The target is a PepSY domain-containing protein from Pseudoalteromonas.

Target sequence: MRLSVCLFLLGLFLTSNSALSAEKPTEQTITKKQAVELALASYAGRTLKITEQGDNFIVRILQSNGRIVDLKVNKMTGEVKKD

Starting binder sequence: PSPAERRTMRRVLQAIVDAVKDEDVESAEIMNEENAFAVPRAMYMAIRAAIKEALRTGSKEGREAVIRLVRGFLAQ

Here is the predicted structure of the unmutated complex.
Amino acid sequence: MRLSVCLFLLGLFLTSNSALSAEKPTEQTITKKQAVELALASYAGRTLKITEQGDNFIVRILQSNGRIVDLKVNKMTGEVKKD
Amino acid sequence: PSPAERRTMRRVLQAIVDAVKDEDVESAEIMNEENAFAVPRAMYMAIRAAIKEALRTGSKEGREAVIRLVRGFLAQ
């Protein structure tokens, strides 16, 4: 039996006291698919490789000019940095 | 298709093969969906079906079937 922890406020204490939503993620990292979507939002192109390295996904993108860039996408924040 | 488009198509297909060879069928699925318009629709649908079966079964045979299918397209 696991005790459910209440989500933080949504700004309004209202109703759903927590426990009933125990299945909601309490802390989540972005998914591989989300990482690709974020990378492509920053750098248009075709995804050619997706790997994981520590706290980041590394997304390799082929740009229309033929150049290849690797992007780091932070698993916790979704921040995209050119590698 | 232009020569550049054919080169892009081939790079996408090779990337899918490489991901499946690394047993990363999830990445192959993502790449197939992201690049759906880089390949003919019939090719995309066939690859998608094979990838879904490989994901469903989690089997080596499923992964090998994806690789064989995509390599067949690359040989054309």

Every complex described here is a computed model, and every binding outcome is a prediction drawn from such models, not a measurement.

Pick the right word for the predicted binding of the binder's R11G variant: stronger or weaker? Much weaker. In the parent, meaning the best design so far, R11 on helix 1 lies against the target's L48 and L62. With glycine there, the binder has no reliable modeled position. Arginine's long carbon stem probably covers these leucines in a way glycine cannot. The starting design remains the parent.

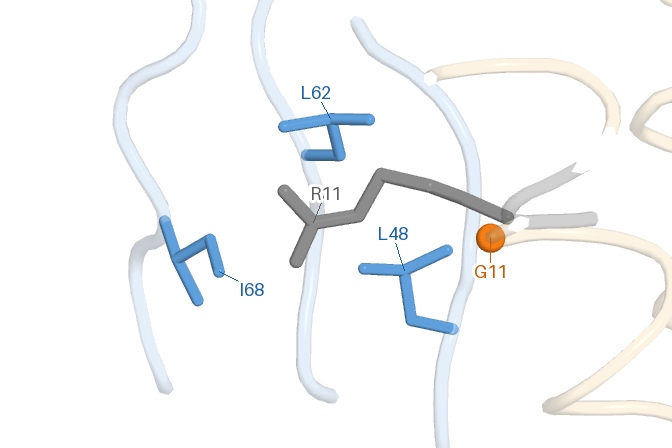
R11G beside target L48, L62 and I68, with the old side chain in gray, the new one in orange and target residues in blue. These views use one predicted model apiece and draw its polar contacts as dashes; only those that persist from model to model count as bonds in the text.

Weaker or stronger: the binder with V12R? Neither; the prediction is about level. V12 on helix 1 only grazes target L48, whereas the arginine rests against target R46, bringing like charges together. Elsewhere, binder E33 gains a salt bridge to target K33, while binder E34 leaves target L40. Gains and losses may cancel, and the swap is not kept.

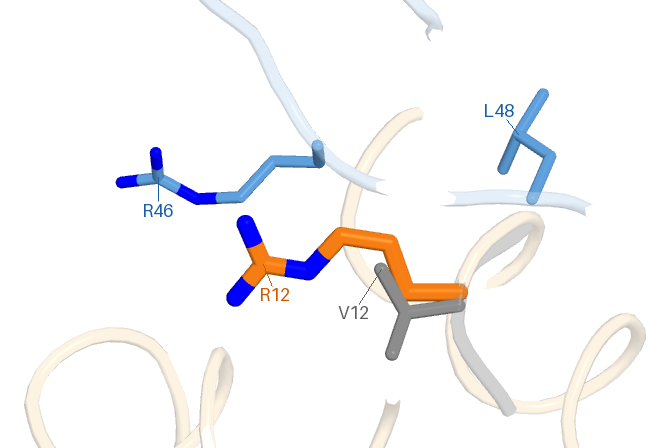
V12R with target R46 and L48.

What does S27W do to binding? It is predicted to weaken it greatly. The small S27 on helix 2 hydrogen-bonds to target K32 and touches target I50. Tryptophan removes the hydroxyl and is probably too large for this spot, and no convincing complex emerges.

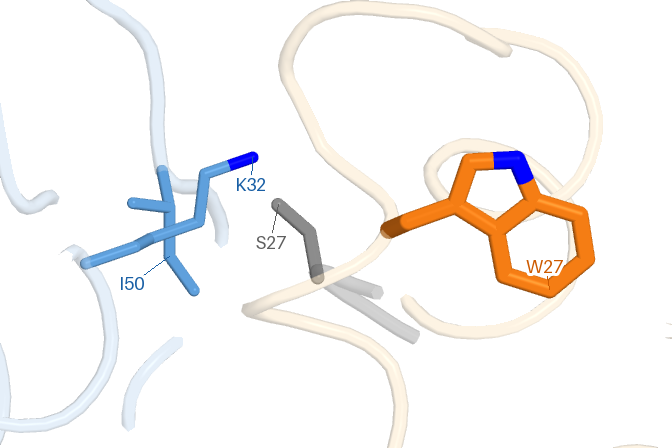
S27W overlaid on the parent's pose, near target K32 and I50.

Which word fits the A15Y variant's predicted binding: stronger or weaker? Weaker, by a wide margin. The methyl group of A15 on helix 1 sits against target L48, but the tyrosine variant cannot be placed with confidence. The helix likely comes too close to the target here to admit a ring.

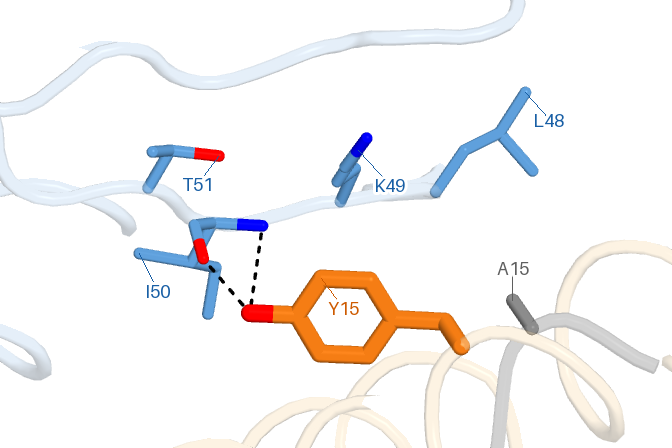
A15Y with target L48, K49, I50 and T51.

Weaker or stronger: the binder with I30R? Far weaker, in the prediction. I30 on helix 2 nestles between the target's helix, at K32, K33 and V36, and its strand residue I50. The arginine variant finds no dependable fit, plausibly because it pushes a positive charge into a greasy site flanked by lysines.

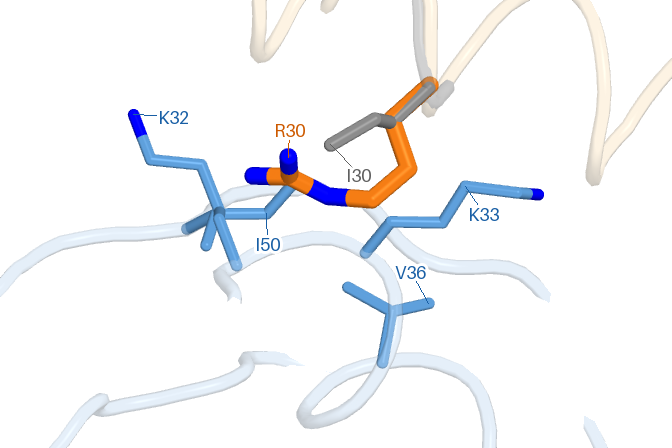
I30R overlaid on the parent's pose, among target K32, K33, V36 and I50.

What do M31E, F37E and A38Q together do to binding? They sharply weaken predicted binding. In the parent, M31 lies along target T47 and L48, while F37 and A38 merely brush target R46. The variant's placement is uncertain. Putting a charge where methionine met the strand may be the cost, but the swaps are not separated.

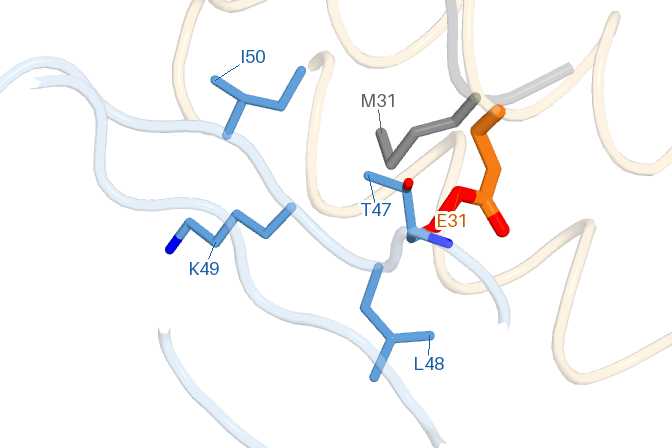
M31E with target T47, L48, K49 and I50.

Pick the word for predicted binding with M31I: stronger or weaker? Weaker. Isoleucine keeps target L48 but trades T47 for I50. Binder R11 also slips off target L48, although binder A38 gains target R46. The shorter, branched side chain may fit less well among this parent's other residues, so methionine stays.

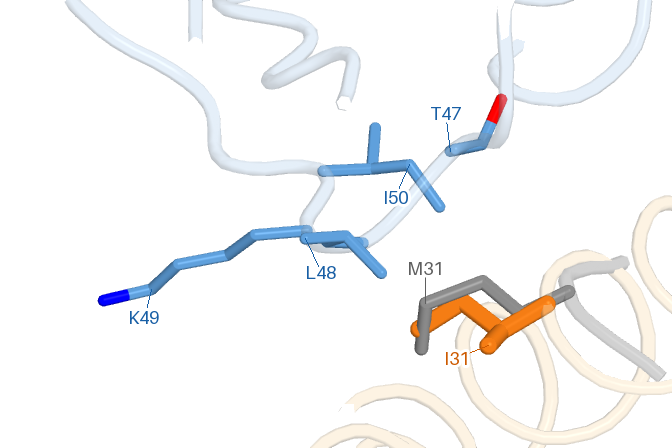
M31I with target T47, L48, K49 and I50.

Weaker or stronger: the binder with N35D? Much stronger, as modeled. N35 on helix 2 touches target R46 and hydrogen-bonds to the backbone of target T47. Aspartate, similar in size but negative, forms a salt bridge with R46 instead. Binder V12 now reaches R46 too, and binder E34 gains hydrogen bonding to T47, while binder R11 and S27 let go of target L48 and I50, respectively. A short acid seems to suit the arginine's surroundings. The N35D variant becomes the parent.

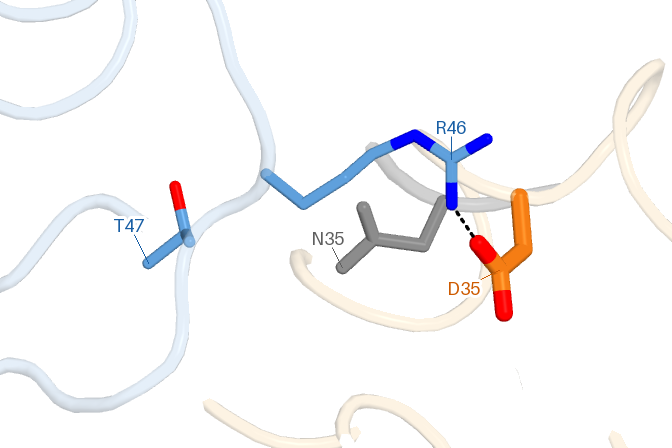
N35D with target R46 and T47.

What does E34V do to binding? Nothing notable; predicted binding holds steady. E34 on helix 2 touches target L40 and hydrogen-bonds to target T47, backbone included. Valine gives up those bonds and settles against target V36 and L40, while binder S27 and M31 reach target I50 and binder E33 pairs with target K33. The new contacts appear to repay the lost ones. The parent keeps E34.

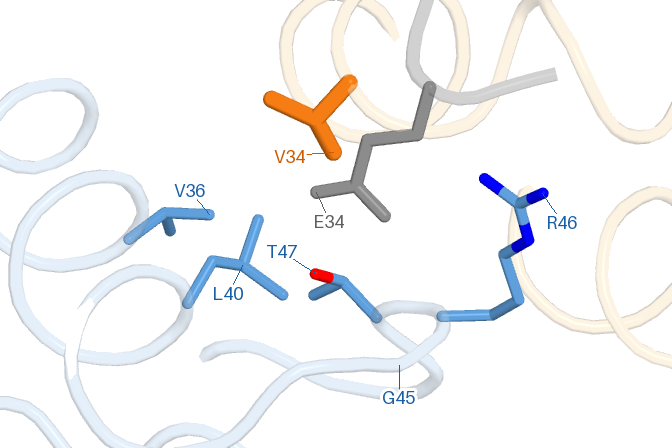
E34V with target V36, L40, G45, R46 and T47.

Which word describes predicted binding with V12L, M31N and A38D: stronger or weaker? Much weaker. The parent's V12 rests on target R46, its A38 skims the same residue, and its M31 covers target T47 and L48. The variant yields no trustworthy complex. A polar residue at binder position 31 is again a suspect, though the other swaps could share the blame.

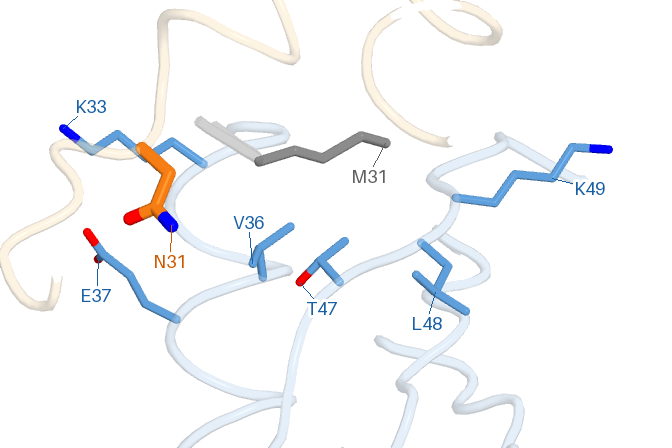
M31N overlaid on the parent's pose, with target K33, V36, E37, T47, L48 and K49.

Weaker or stronger: the binder with F37D? Neither, by prediction. Binder F37 has no lasting contact in the parent, and aspartate adds a salt bridge to target R46. Meanwhile, binder E34 loses its hydrogen bonds to target T47 and meets target V36. With binder D35 already beside R46, another acid may add little. The swap is left out.

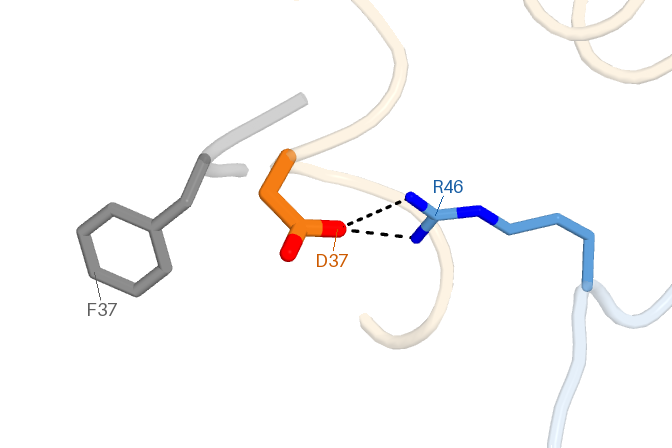
F37D with target R46.

What do R11E, E34M and D35E do to binding? They weaken it greatly in the model. Binder E11 still touches target L62, and binder E35 retains the salt bridge to target R46. Methionine at position 34, however, abandons target L40 and T47 for target E37, and binder V12 loses R46. No single swap can be blamed, but the salt bridge is evidently not enough.

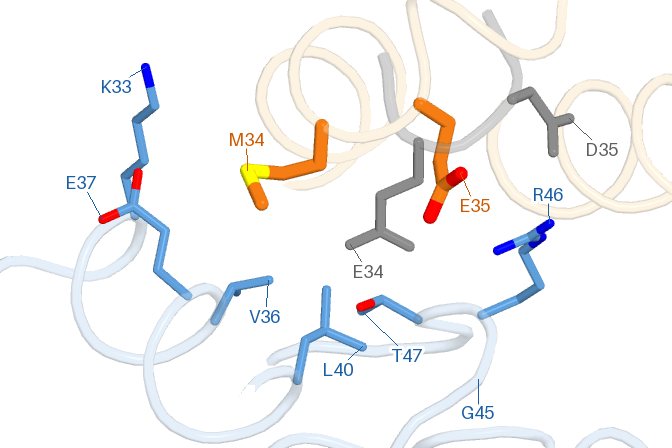
E34M and D35E with target K33, V36, E37, L40, G45, R46 and T47.

Pick the word for the E26D variant's predicted binding: stronger or weaker? Far weaker. E26 on helix 2 leans on target K32, and with aspartate the binder has no well-defined place on the target. The charge is unchanged, so reach may matter, although the contacts do not explain so large a drop.

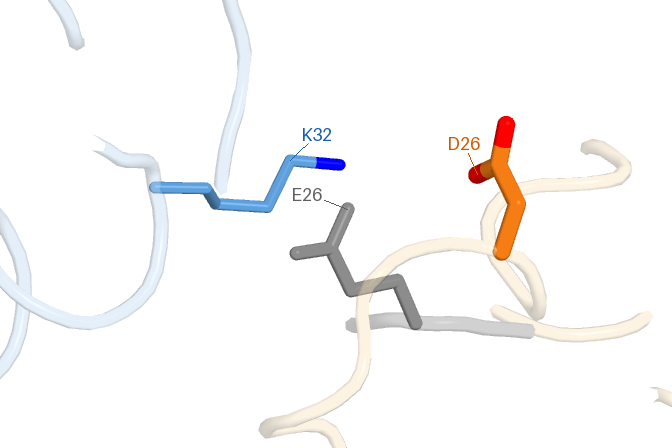
E26D overlaid on the parent's pose, beside target K32.

Weaker or stronger: the binder with R11M, N32F and E34V? Neither; computed binding is about equal. Binder M11 touches target L48 as well as L62, and binder V34 exchanges target T47 for V36 while keeping L40. Binder position 32 makes no regular contact before or after. Added nonpolar packing may offset the loss of binder D35's salt bridge to target R46. The parent is unchanged.

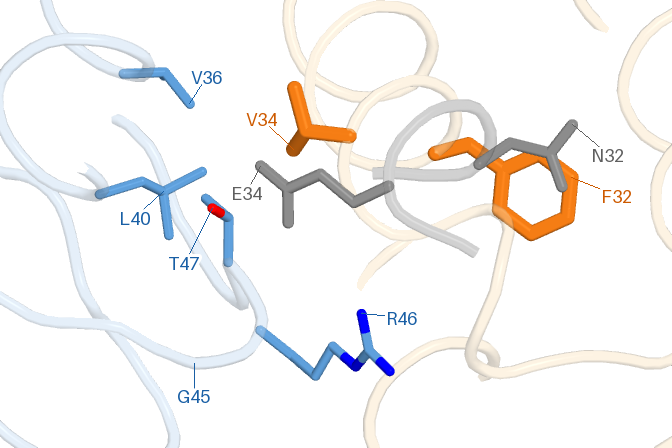
E34V and N32F with target V36, L40, G45, R46 and T47.

What do E26W, S27W and E34R do to binding? They are predicted to weaken it severely. The parent's E26 and S27 both engage target K32, and its E34 bonds to target T47. The variant cannot be reliably positioned. S27W was already damaging alone and may be enough to explain this, so little can be said of the others.

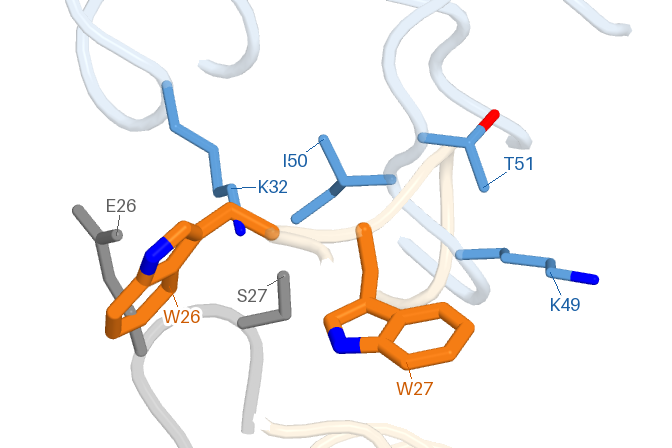
S27W and E26W overlaid on the parent's pose, with target K32, K49, I50 and T51.

Which word suits predicted binding with R11M alone: stronger or weaker? Neither; about equal. The parent's arginine touches target L62, and methionine touches both L48 and L62, with no other contact changing. This suggests that a long, flexible carbon chain matters more here than a positive charge. The parent keeps R11.

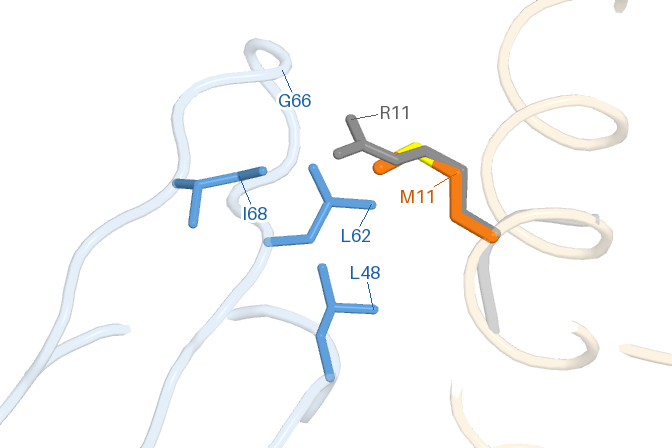
R11M with target L48, L62, G66 and I68.

Weaker or stronger: the binder with R11Y, D24E and I30A? Much weaker, as computed, with no dependable complex. In the parent, R11 meets target L62, the loop residue D24 forms a salt bridge with target K32, and I30 fills the space among target K32, K33, V36 and I50. Alanine probably leaves a hollow there, but the rigid ring and the longer acid may also contribute.

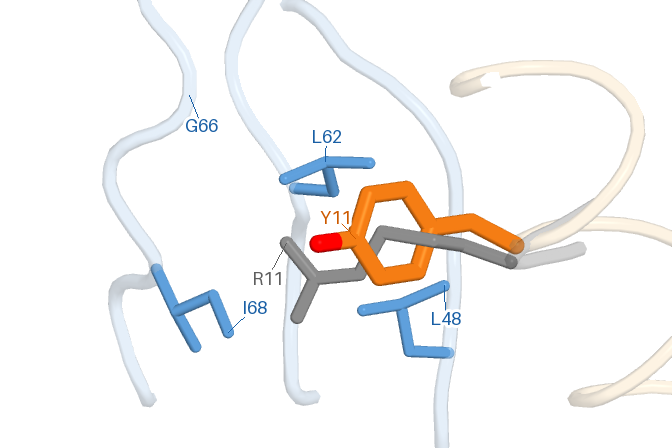
R11Y overlaid on the parent's pose, with target L48, L62, G66 and I68.

What does E34I do to binding? It weakens predicted binding. Like valine, isoleucine gives up the hydrogen bonds to target T47 and reaches target V36. Unlike valine, it misses target L40, and binder M31 comes off target L48. The extra carbon may spoil the fit, so being nonpolar seems insufficient here. The swap is dropped.

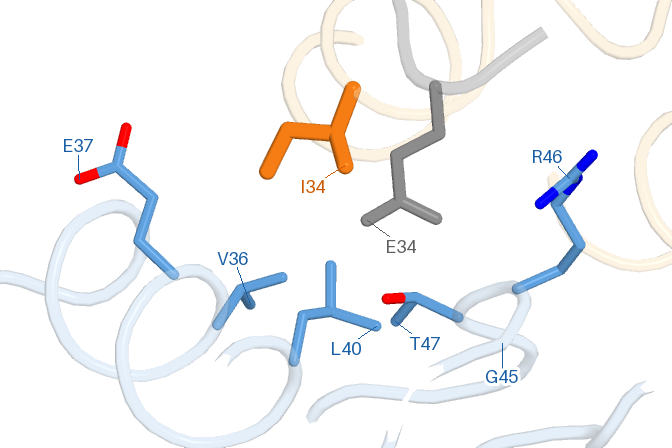
E34I with target V36, E37, L40, G45, R46 and T47.

Pick the word for predicted binding with M31I, E34V and T57S: stronger or weaker? Stronger. Binder position 31 shifts from target T47 and L48 to I50, and binder V34 replaces bonds to target T47 with packing against V36 and L40. Position 57, on the binder's helix 3, has no persistent target contact either way. Binder R11 and S27 regain target L48 and I50, respectively, while binder D35 rests against target R46 without the salt bridge.

Alone, M31I weakened predicted binding in the starting design, and E34V made little difference after N35D. The branched residues may fit better together, or alongside D35, but no swap can take sole credit and T57S cannot be ruled out. All three are carried forward.

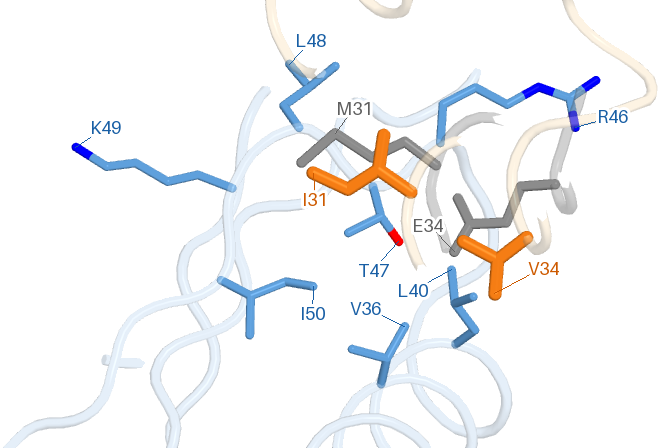
E34V and M31I with target V36, L40, R46, T47, L48, K49 and I50.

That step gives the best design of the series. It carries M31I, E34V, N35D and T57S, has a confidently modeled interface, and is predicted to bind far better than the start.

Best binder sequence: PSPAERRTMRRVLQAIVDAVKDEDVESAEIINEVDAFAVPRAMYMAIRAAIKEALRSGSKEGREAVIRLVRGFLAQ

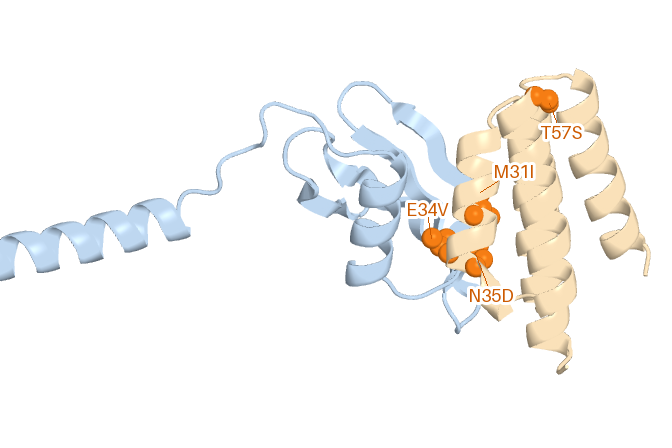
The whole final complex, with the target in pale blue, the binder in pale orange and side chains that differ from the start as orange spheres.

Against this target, the predictions favor a closely fitted nonpolar center with acids at its edges. On the binder's helix 2, I30 fills the site by target V36 and I50. Position 31 does best with a nonpolar side chain, and isoleucine is favored there only in combination with other swaps, including E34V. Position 34 accepts glutamate or valine more readily than isoleucine. On helix 1, a long, flexible arginine or methionine at 11 and a small alanine at 15 cover the patch formed by target L48 and L62.

At one edge, the models favor a short acid at binder position 35, beside target R46 and T47, even where no salt bridge persists. At the other, they favor keeping binder D24, E26 and the small S27 around target K32. They disfavor bulky rings at binder positions 15 and 27, glycine at 11, a shortened acid at 26, arginine at 30 and, on the less certain evidence of combined swaps, polar residues at 31.